Substitutions in a minibinder against a phage Gp138 N-terminal domain protein

The target is a phage protein Gp138 N-terminal domain-containing protein.

Target sequence: MAQLDKSLNGWLENALRQLHTATIGRVTSYDKDRRRATIQPLIMQKMMSSAPSPHAVLTDVPVLFQRYEVDGTEKEYVPAIQQGDVVLLVCVERAMDQSLNGAMAYPDSRRRHSLADAVVVGVIT

Starting binder: DHHSHISNKNMLKLTKRVIDAYENGGDHVKVFEDLLNEQVEKYGYDKKEAERHIKMAKSLKTEEDRKDFIDIMKILKFLMMLILAQQ

Predicted starting complex, target first:
């Protein structure tokens, strides 16, 4: 469209890159009792006039686990993630902290598609 | 060197002011021009990029094209509000 140049599309693309859906990170530590990990995101960010830079470390990242029932007995598939693992992170659409205990909540935070709301869903390597 | 990137806060300011001027019957193209020139002078935004955007905004002849331009400003404003709320 002659009325809109490629640079306005560039502004839209830059904005969309700042909204997160899924990414990868490296586990720097894991608290097995709390099932919370500290994760370094691995895909770097870049401003046009500067070198690429890392995202901040993510703390208290929940780690997904599975439950099974075998002959009436509940069994958990306990995550065995460890320092150095590369994991897949899925970012929840809104702030999740008020709902992790099972409560329905309208979040106080206006965060959307944020790395702060990431969950580890599996080990890649 | 020069920047082709406007900060999230400045993009929010630019989009809000342009939209407000359009909706209030003001000169939204002049507001757009003034704010982009400010980006060049105060924040190092690339002058050629700013001139290209300004020339494009001035070239919009129909009300449909002007509304399309404002719709893009509204989308950018919304995205900037989402991104700034992540902090």
């Amino acid at each position: 469209m002659a009325q809109l140049d490629k640079s306005l599309n560039g502004w839209l693309e830059n904005a969309l890159r700042q909204l997160h859906t899924a990414t990868i990170g490296r586990v720097t530590s894991y608290d097995k009792d709390r099932r919370r990990a500290t994760i370094q995101p691995l895909i770097m960010q870049k401003m046009m006039s500067s070198a690429p830079s890392p995202h901040a470390v993510l703390t208290d990242v929940p780690v997904l686990f599975q439950r099974y029932e075998v002959d009436g007995t509940e069994k958990e598939y306990v995550p065995a993630i460890q320092q150095g693992d590369v994991v897949l992170l899925v970012c929840v659409e809104r702030a999740m902290d008020q709902s992790l205990n099972g409560a329905m909540a309208y979040p106080d935070s206006r965060r959307r598609h944020s790395l702060a709301d990431a969950v580890v869903v599996g080990v890649i390597t | 060197d020069h920047h082709s990137h406007i900060s999230n806060k400045n993009m929010l300011k630019l989009t809000k002011r342009v939209i407000d001027a359009y909706e209030n019957g003001g000169d939204h193209v002049k507001v757009f021009e003034d704010l982009l020139n400010e980006q060049v002078e105060k924040y190092g935004y690339d002058k050629k990029e700013a001139e290209r955007h300004i020339k494009m905004a001035k070239s919009l002849k129909t009300e449909e094209d002007r509304k399309d331009f404002i719709d893009i400003m509204k989308i950018l404003k919304f995205l900037m509000m989402l991104i700034l709320a992540q902090q």

All structures and effects on binding described here are computed predictions, not measurements.

1. Due to Ile83 to Lys and Gln86 to Lys, the predicted interaction is severely undermined. In the reference, initially the starting binder, Ile83 of helix 4 packs against target Ala15, Gln18 and Leu19, while Gln86 hydrogen-bonds to the backbone of target Gln18 and Arg112. The mutant has no reliable bound structure. Positive charge may suit neither this partly nonpolar patch nor the target's nearby arginines.

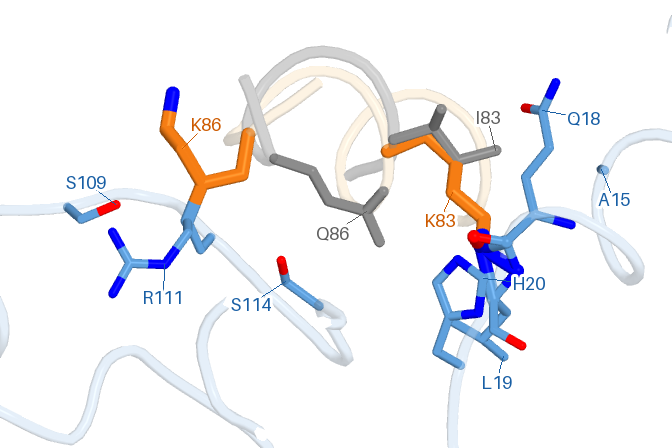
Ile83 to Lys and Gln86 to Lys near target Ala15, Gln18, Leu19 and Arg111, with old side chains gray, new ones orange and target residues blue. Dashes in these pictures mark polar contacts in a single prediction; a bond that most other predictions lack is treated as absent in the text.

2. The mutant with Leu60 to Asn and Leu82 to Phe is thought to be less able to bind than the reference. Loop residue Leu60 only grazes target Gln3, whereas Leu82 of helix 4 sits against target Leu19 and Arg112. The mutant cannot be placed with confidence. A rigid ring may fit poorly at 82, though the loop substitution could also be responsible.

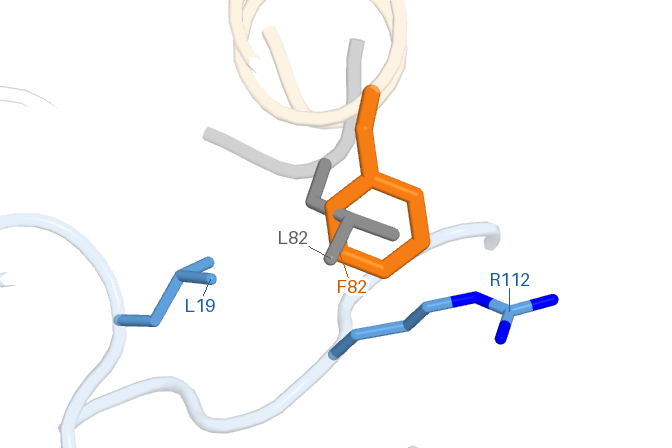
Leu82 to Phe beside target Leu19 and Arg112.

3. For His3 to Ile with Leu36 to Ser, the computed outcome against the reference is about flat. Position 3, in the binder's N-terminal loop, gives up its hydrogen bond and packing with target Ser49 and just brushes target Lys46. In helix 2, Ser36 loses the leucine's contact with target Trp11, but binder Leu14 and Tyr45 now pack on that ring and may compensate.

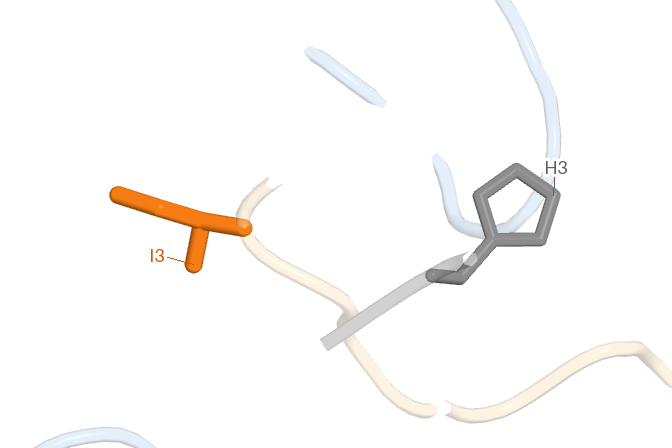
His3 to Ile, with the old binder laid onto the new pose and no target residue close enough to draw.

4. Compared with the reference, the binder carrying Leu36 to His and Ala85 to Phe shows a loss of predicted affinity. Leu36 lies against target Trp11, and Ala85 of helix 4 against target Arg110; the mutant's placement is uncertain. Since serine was tolerated at 36, losing the leucine seems an insufficient explanation. The larger polar histidine or the added bulk at 85 may be the obstacle.

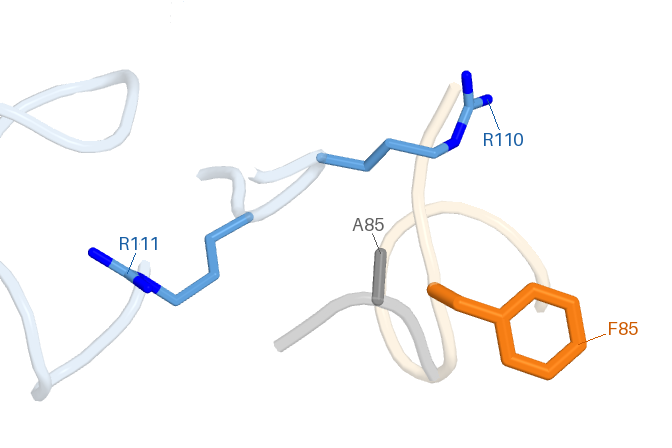
Ala85 to Phe near target Arg110 and Arg111, with the mutant laid onto the earlier design's pose.

5. With Glu49 to Thr and Leu82 to Val, the modelled interaction is essentially undisturbed. Position 49, in helix 3, makes no consistent contact with the target either way. The shorter Val82 keeps target Arg112 but no longer reaches target Leu19, which suggests that nonpolar packing from this position onto Leu19 is dispensable.

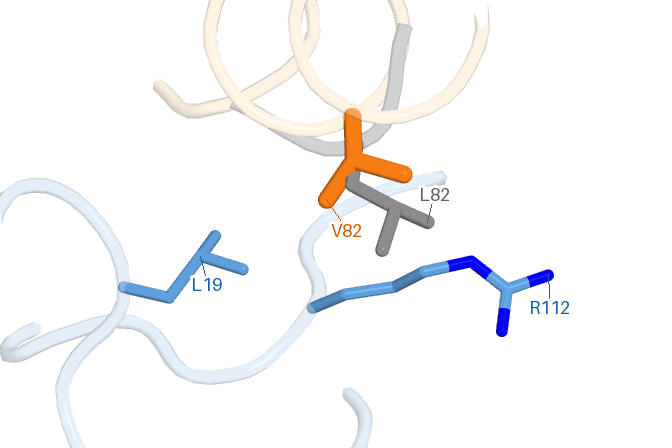
Leu82 to Val beside target Leu19 and Arg112.

6. The mutant with Ser4 to Gly and His53 to Leu is expected to bind about as well as the reference. Ser4, in the binder's loop, packs on target Met48, while Gly4 only skims target Ser49. In helix 3, Leu53 keeps the histidine's contacts with target Ser7 and Trp11 but drops Leu8. Binder Met73 picks up target Leu8 and binder Leu14 reaches Trp11, so the nonpolar surface appears to stay covered.

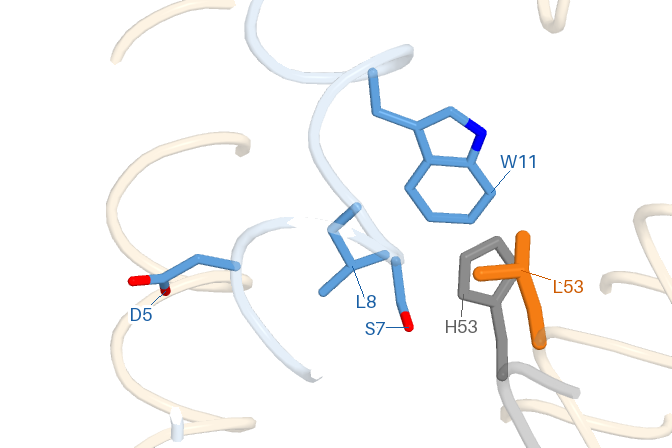
His53 to Leu near target Ser7, Leu8 and Trp11.

7. For Met11 to Ile with Ile83 to Phe, the computed outcome is strongly negative for binding. Met11 of helix 1 rests on target Trp11, and Ile83 on target Ala15, Gln18 and Leu19. No dependable complex emerges for the mutant. Both replacements are hydrophobic, so shape is the likelier problem: isoleucine is branched where methionine is flexible, and phenylalanine may be too large at 83.

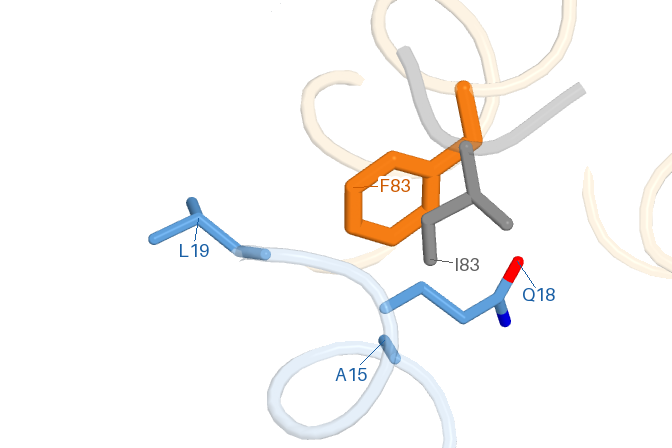
Ile83 to Phe against target Ala15, Gln18 and Leu19.

8. Relative to the reference, the binder carrying Asp65 to Ser and Ile75 to Lys shows little change in predicted affinity. Both positions are in helix 4. Asp65 has no lasting target contact, and Ser65 only brushes target Leu4. Residue 75 grazes target Leu12 as either isoleucine or lysine. These sites seem peripheral enough to accept changes in charge.

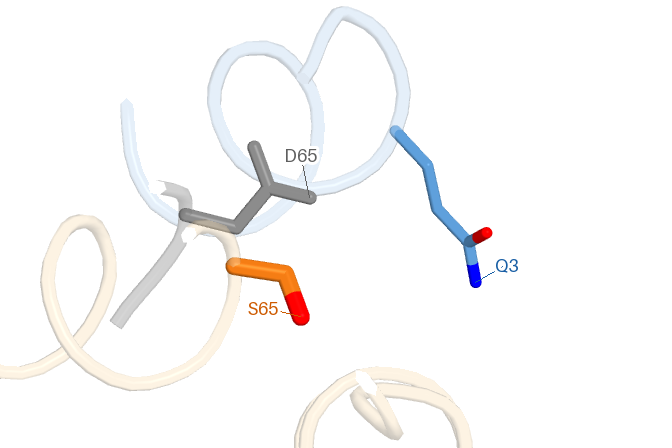
Asp65 to Ser near target Gln3.

9. Due to Leu76 to Tyr and Ala85 to Glu, the predicted interaction is greatly weakened. Leu76, in the middle of helix 4, packs against target Trp11 and Leu12, and Ala85 against target Arg110. The mutant yields no trustworthy pose. Tyrosine may crowd the nonpolar site while burying a hydroxyl. Glutamate could in principle pair with the arginine, but any such benefit is not apparent in this combination.

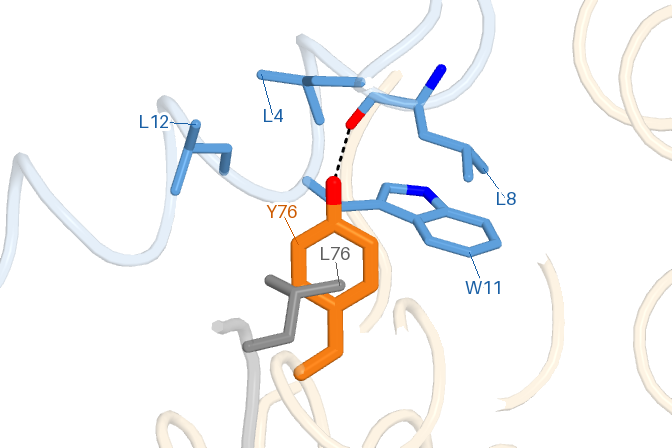
Leu76 to Tyr among target Leu4, Leu8, Trp11 and Leu12.

10. The mutant with Leu76 to Met and Gln86 to Tyr is thought to be far less able to bind. Its binding mode is unresolved, so the fate of the packing on target Trp11 and Leu12, and of the hydrogen bonds from position 86 to the target backbone, is unknown. Methionine is usually a mild replacement for leucine, which casts suspicion on the ring at 86. However, both mutants that replace Leu76 fare badly.

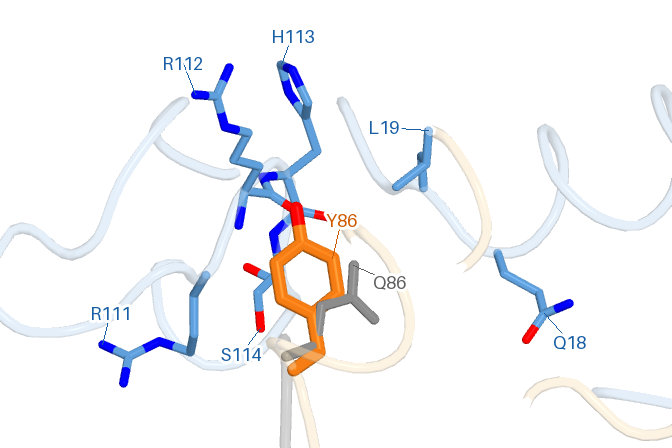
Gln86 to Tyr near target Gln18, Leu19 and Arg111 through Ser114, with the mutant laid onto the earlier design's pose.

11. For Phe78 to Glu with Leu82 to Asp, the computed outcome is strongly positive for binding. Phe78, in helix 4, has no stable target contact, whereas Glu78 forms a salt bridge and a backbone hydrogen bond with target Arg110. Asp82 gives up target Leu19 but packs and forms salt bridges with target Arg110 and Arg112. Binder Met81, Ala85 and Leu14 gain target Arg110, Arg111 and Trp11, respectively, while binder Leu79 loses target Leu16. Charge complementarity with the arginine-rich loop is the likely explanation. This mutant becomes the reference.

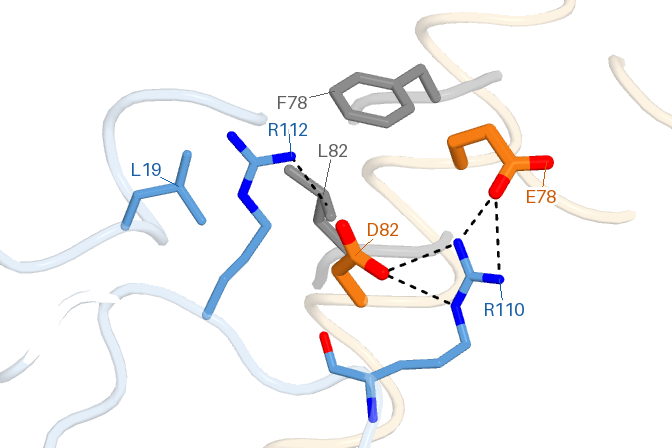
Phe78 to Glu and Leu82 to Asp near target Leu19, Arg110 and Arg112.

12. Compared with the new reference, the binder carrying Met56 to Gln and Ile83 to Val shows a large loss of predicted affinity. Met56 of helix 3 spans target Gln3, Leu4, Ser7 and Leu8. Gln56 adds a hydrogen bond to Ser7 but abandons both leucines, and Val83 no longer reaches target Ala15. Binder His5 also loses target Met47, and binder Leu14 loses target Trp11. The hydrogen bond seems a poor exchange for so much hydrophobic packing.

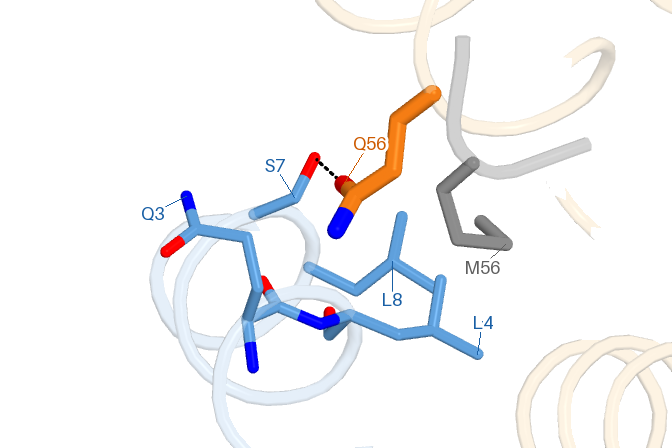
Met56 to Gln beside target Gln3, Leu4, Ser7 and Leu8.

13. With Ser4 to Asn and His5 to Phe, the modelled interaction is largely undisturbed. Loop position 4 trades a glancing contact with target Met48 for one with target Trp11. Phe5 keeps the histidine's packing on target Met47 and Met48 and adds Asn14. Either ring appears adequate against these methionines, and the extra contact brings no evident benefit.

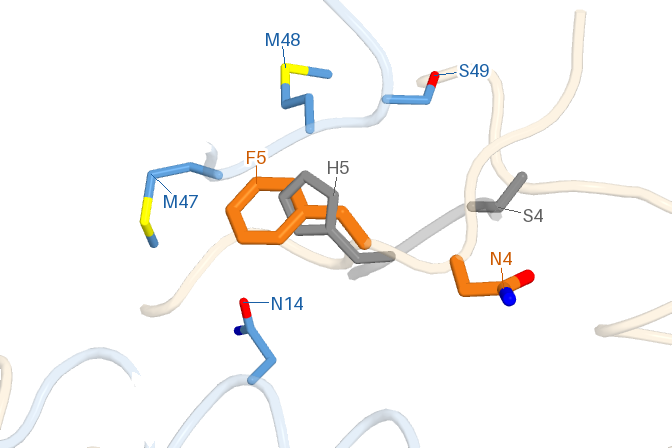
Ser4 to Asn and His5 to Phe near target Asn14, Met47, Met48 and Ser49.

14. The mutant with Ser4 to Asn and Gln86 to Gly is thought to be much better able to bind. Where Ser4 grazes target Met48, Asn4 now packs on it and makes a backbone hydrogen bond with target Ser49. Gly86 replaces the glutamine's bonds to target Gln18 and Arg112, and its packing on target Ser114, with a backbone hydrogen bond to Ser114. Removing the side chain may let the helix end settle against the target loop, consistent with the poor showing of mutants bearing lysine or tyrosine here. Asn4 brought no gain alongside Phe5 but sits differently now, so either substitution may contribute. Both are carried into the reference.

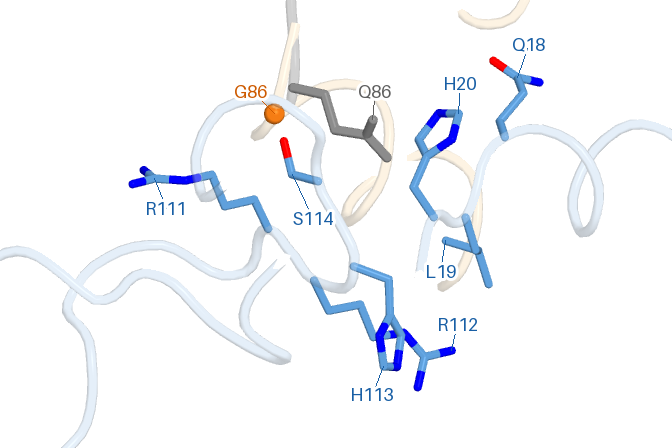
Gln86 to Gly near target Gln18, Arg112 and Ser114.

15. For Arg52 to Phe with Glu78 to Ala, the computed outcome against this reference is roughly flat. In helix 3, Phe52 packs on target Lys6 and Ser7, which the arginine only brushes. Ala78 keeps the backbone hydrogen bond with target Arg110 but loses the salt bridge, and binder Tyr45 loses its hydrogen bond to target Trp11. Asp82 may supply enough negative charge alone, or the new packing may offset the losses. The reference keeps Arg52 and Glu78.

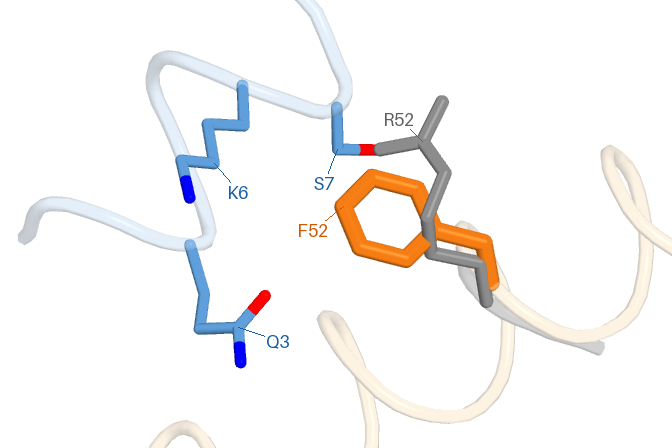
Arg52 to Phe near target Gln3, Lys6 and Ser7.

16. Relative to the reference, the binder carrying Met11 to Gln and Ile72 to Val shows a loss of predicted affinity. Gln11 still lies on target Trp11, and Val72 of helix 4 still meets target Leu4 and Leu8. Binder His53 gains a hydrogen bond to Trp11, but binder Phe32 loses its packing there and binder Asn4 leaves target Met48. A more polar residue at 11 and a smaller one at 72 may loosen the fit, though the contacts do not settle which matters.

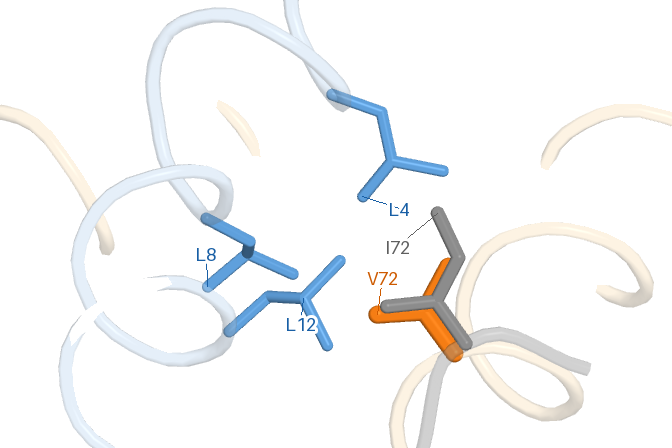
Ile72 to Val beside target Leu4, Leu8 and Leu12.

The best design is mutant 14, which combines Ser4 to Asn, Phe78 to Glu, Leu82 to Asp and Gln86 to Gly. It has a confidently modelled interface and is predicted to bind far better than the starting binder.

Final binder: DHHNHISNKNMLKLTKRVIDAYENGGDHVKVFEDLLNEQVEKYGYDKKEAERHIKMAKSLKTEEDRKDFIDIMKILKELMMDILAGQ

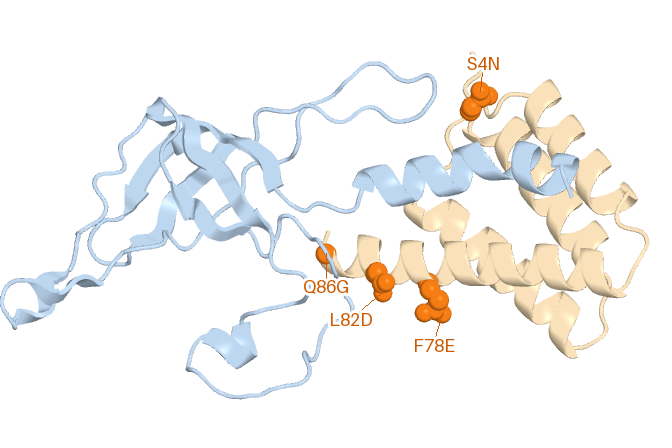
The final complex, with the target pale blue, the binder pale orange and side chains that differ from the start as orange spheres.

The predictions favor close, mostly nonpolar packing along the target's N-terminal helix. Binder Met56, Phe69 and Ile72 cover target Leu4 and Leu8. Binder Ile6, Met11, Phe32 and Leu76 surround target Trp11, and binder Leu79, Met80 and Ile83 meet target Ala15. At the target's arginine-rich loop, they favor acidic side chains at binder positions 82 and 78, with the one at 78 apparently more dispensable, and small residues at 85 and 86. Binder Asn4 and His5 engage target Met47 through Ser49, although this binder loop tolerates variation, as do binder positions 49, 52, 53, 65 and 75.

Because every substitution is tested in a pair, the cautions are inferences. The predictions argue against replacing binder Ile83 or Leu76, against trading Met11 or Met56 for a polar residue, and against lysine or bulky rings at the end of helix 4, where it meets the target's arginines.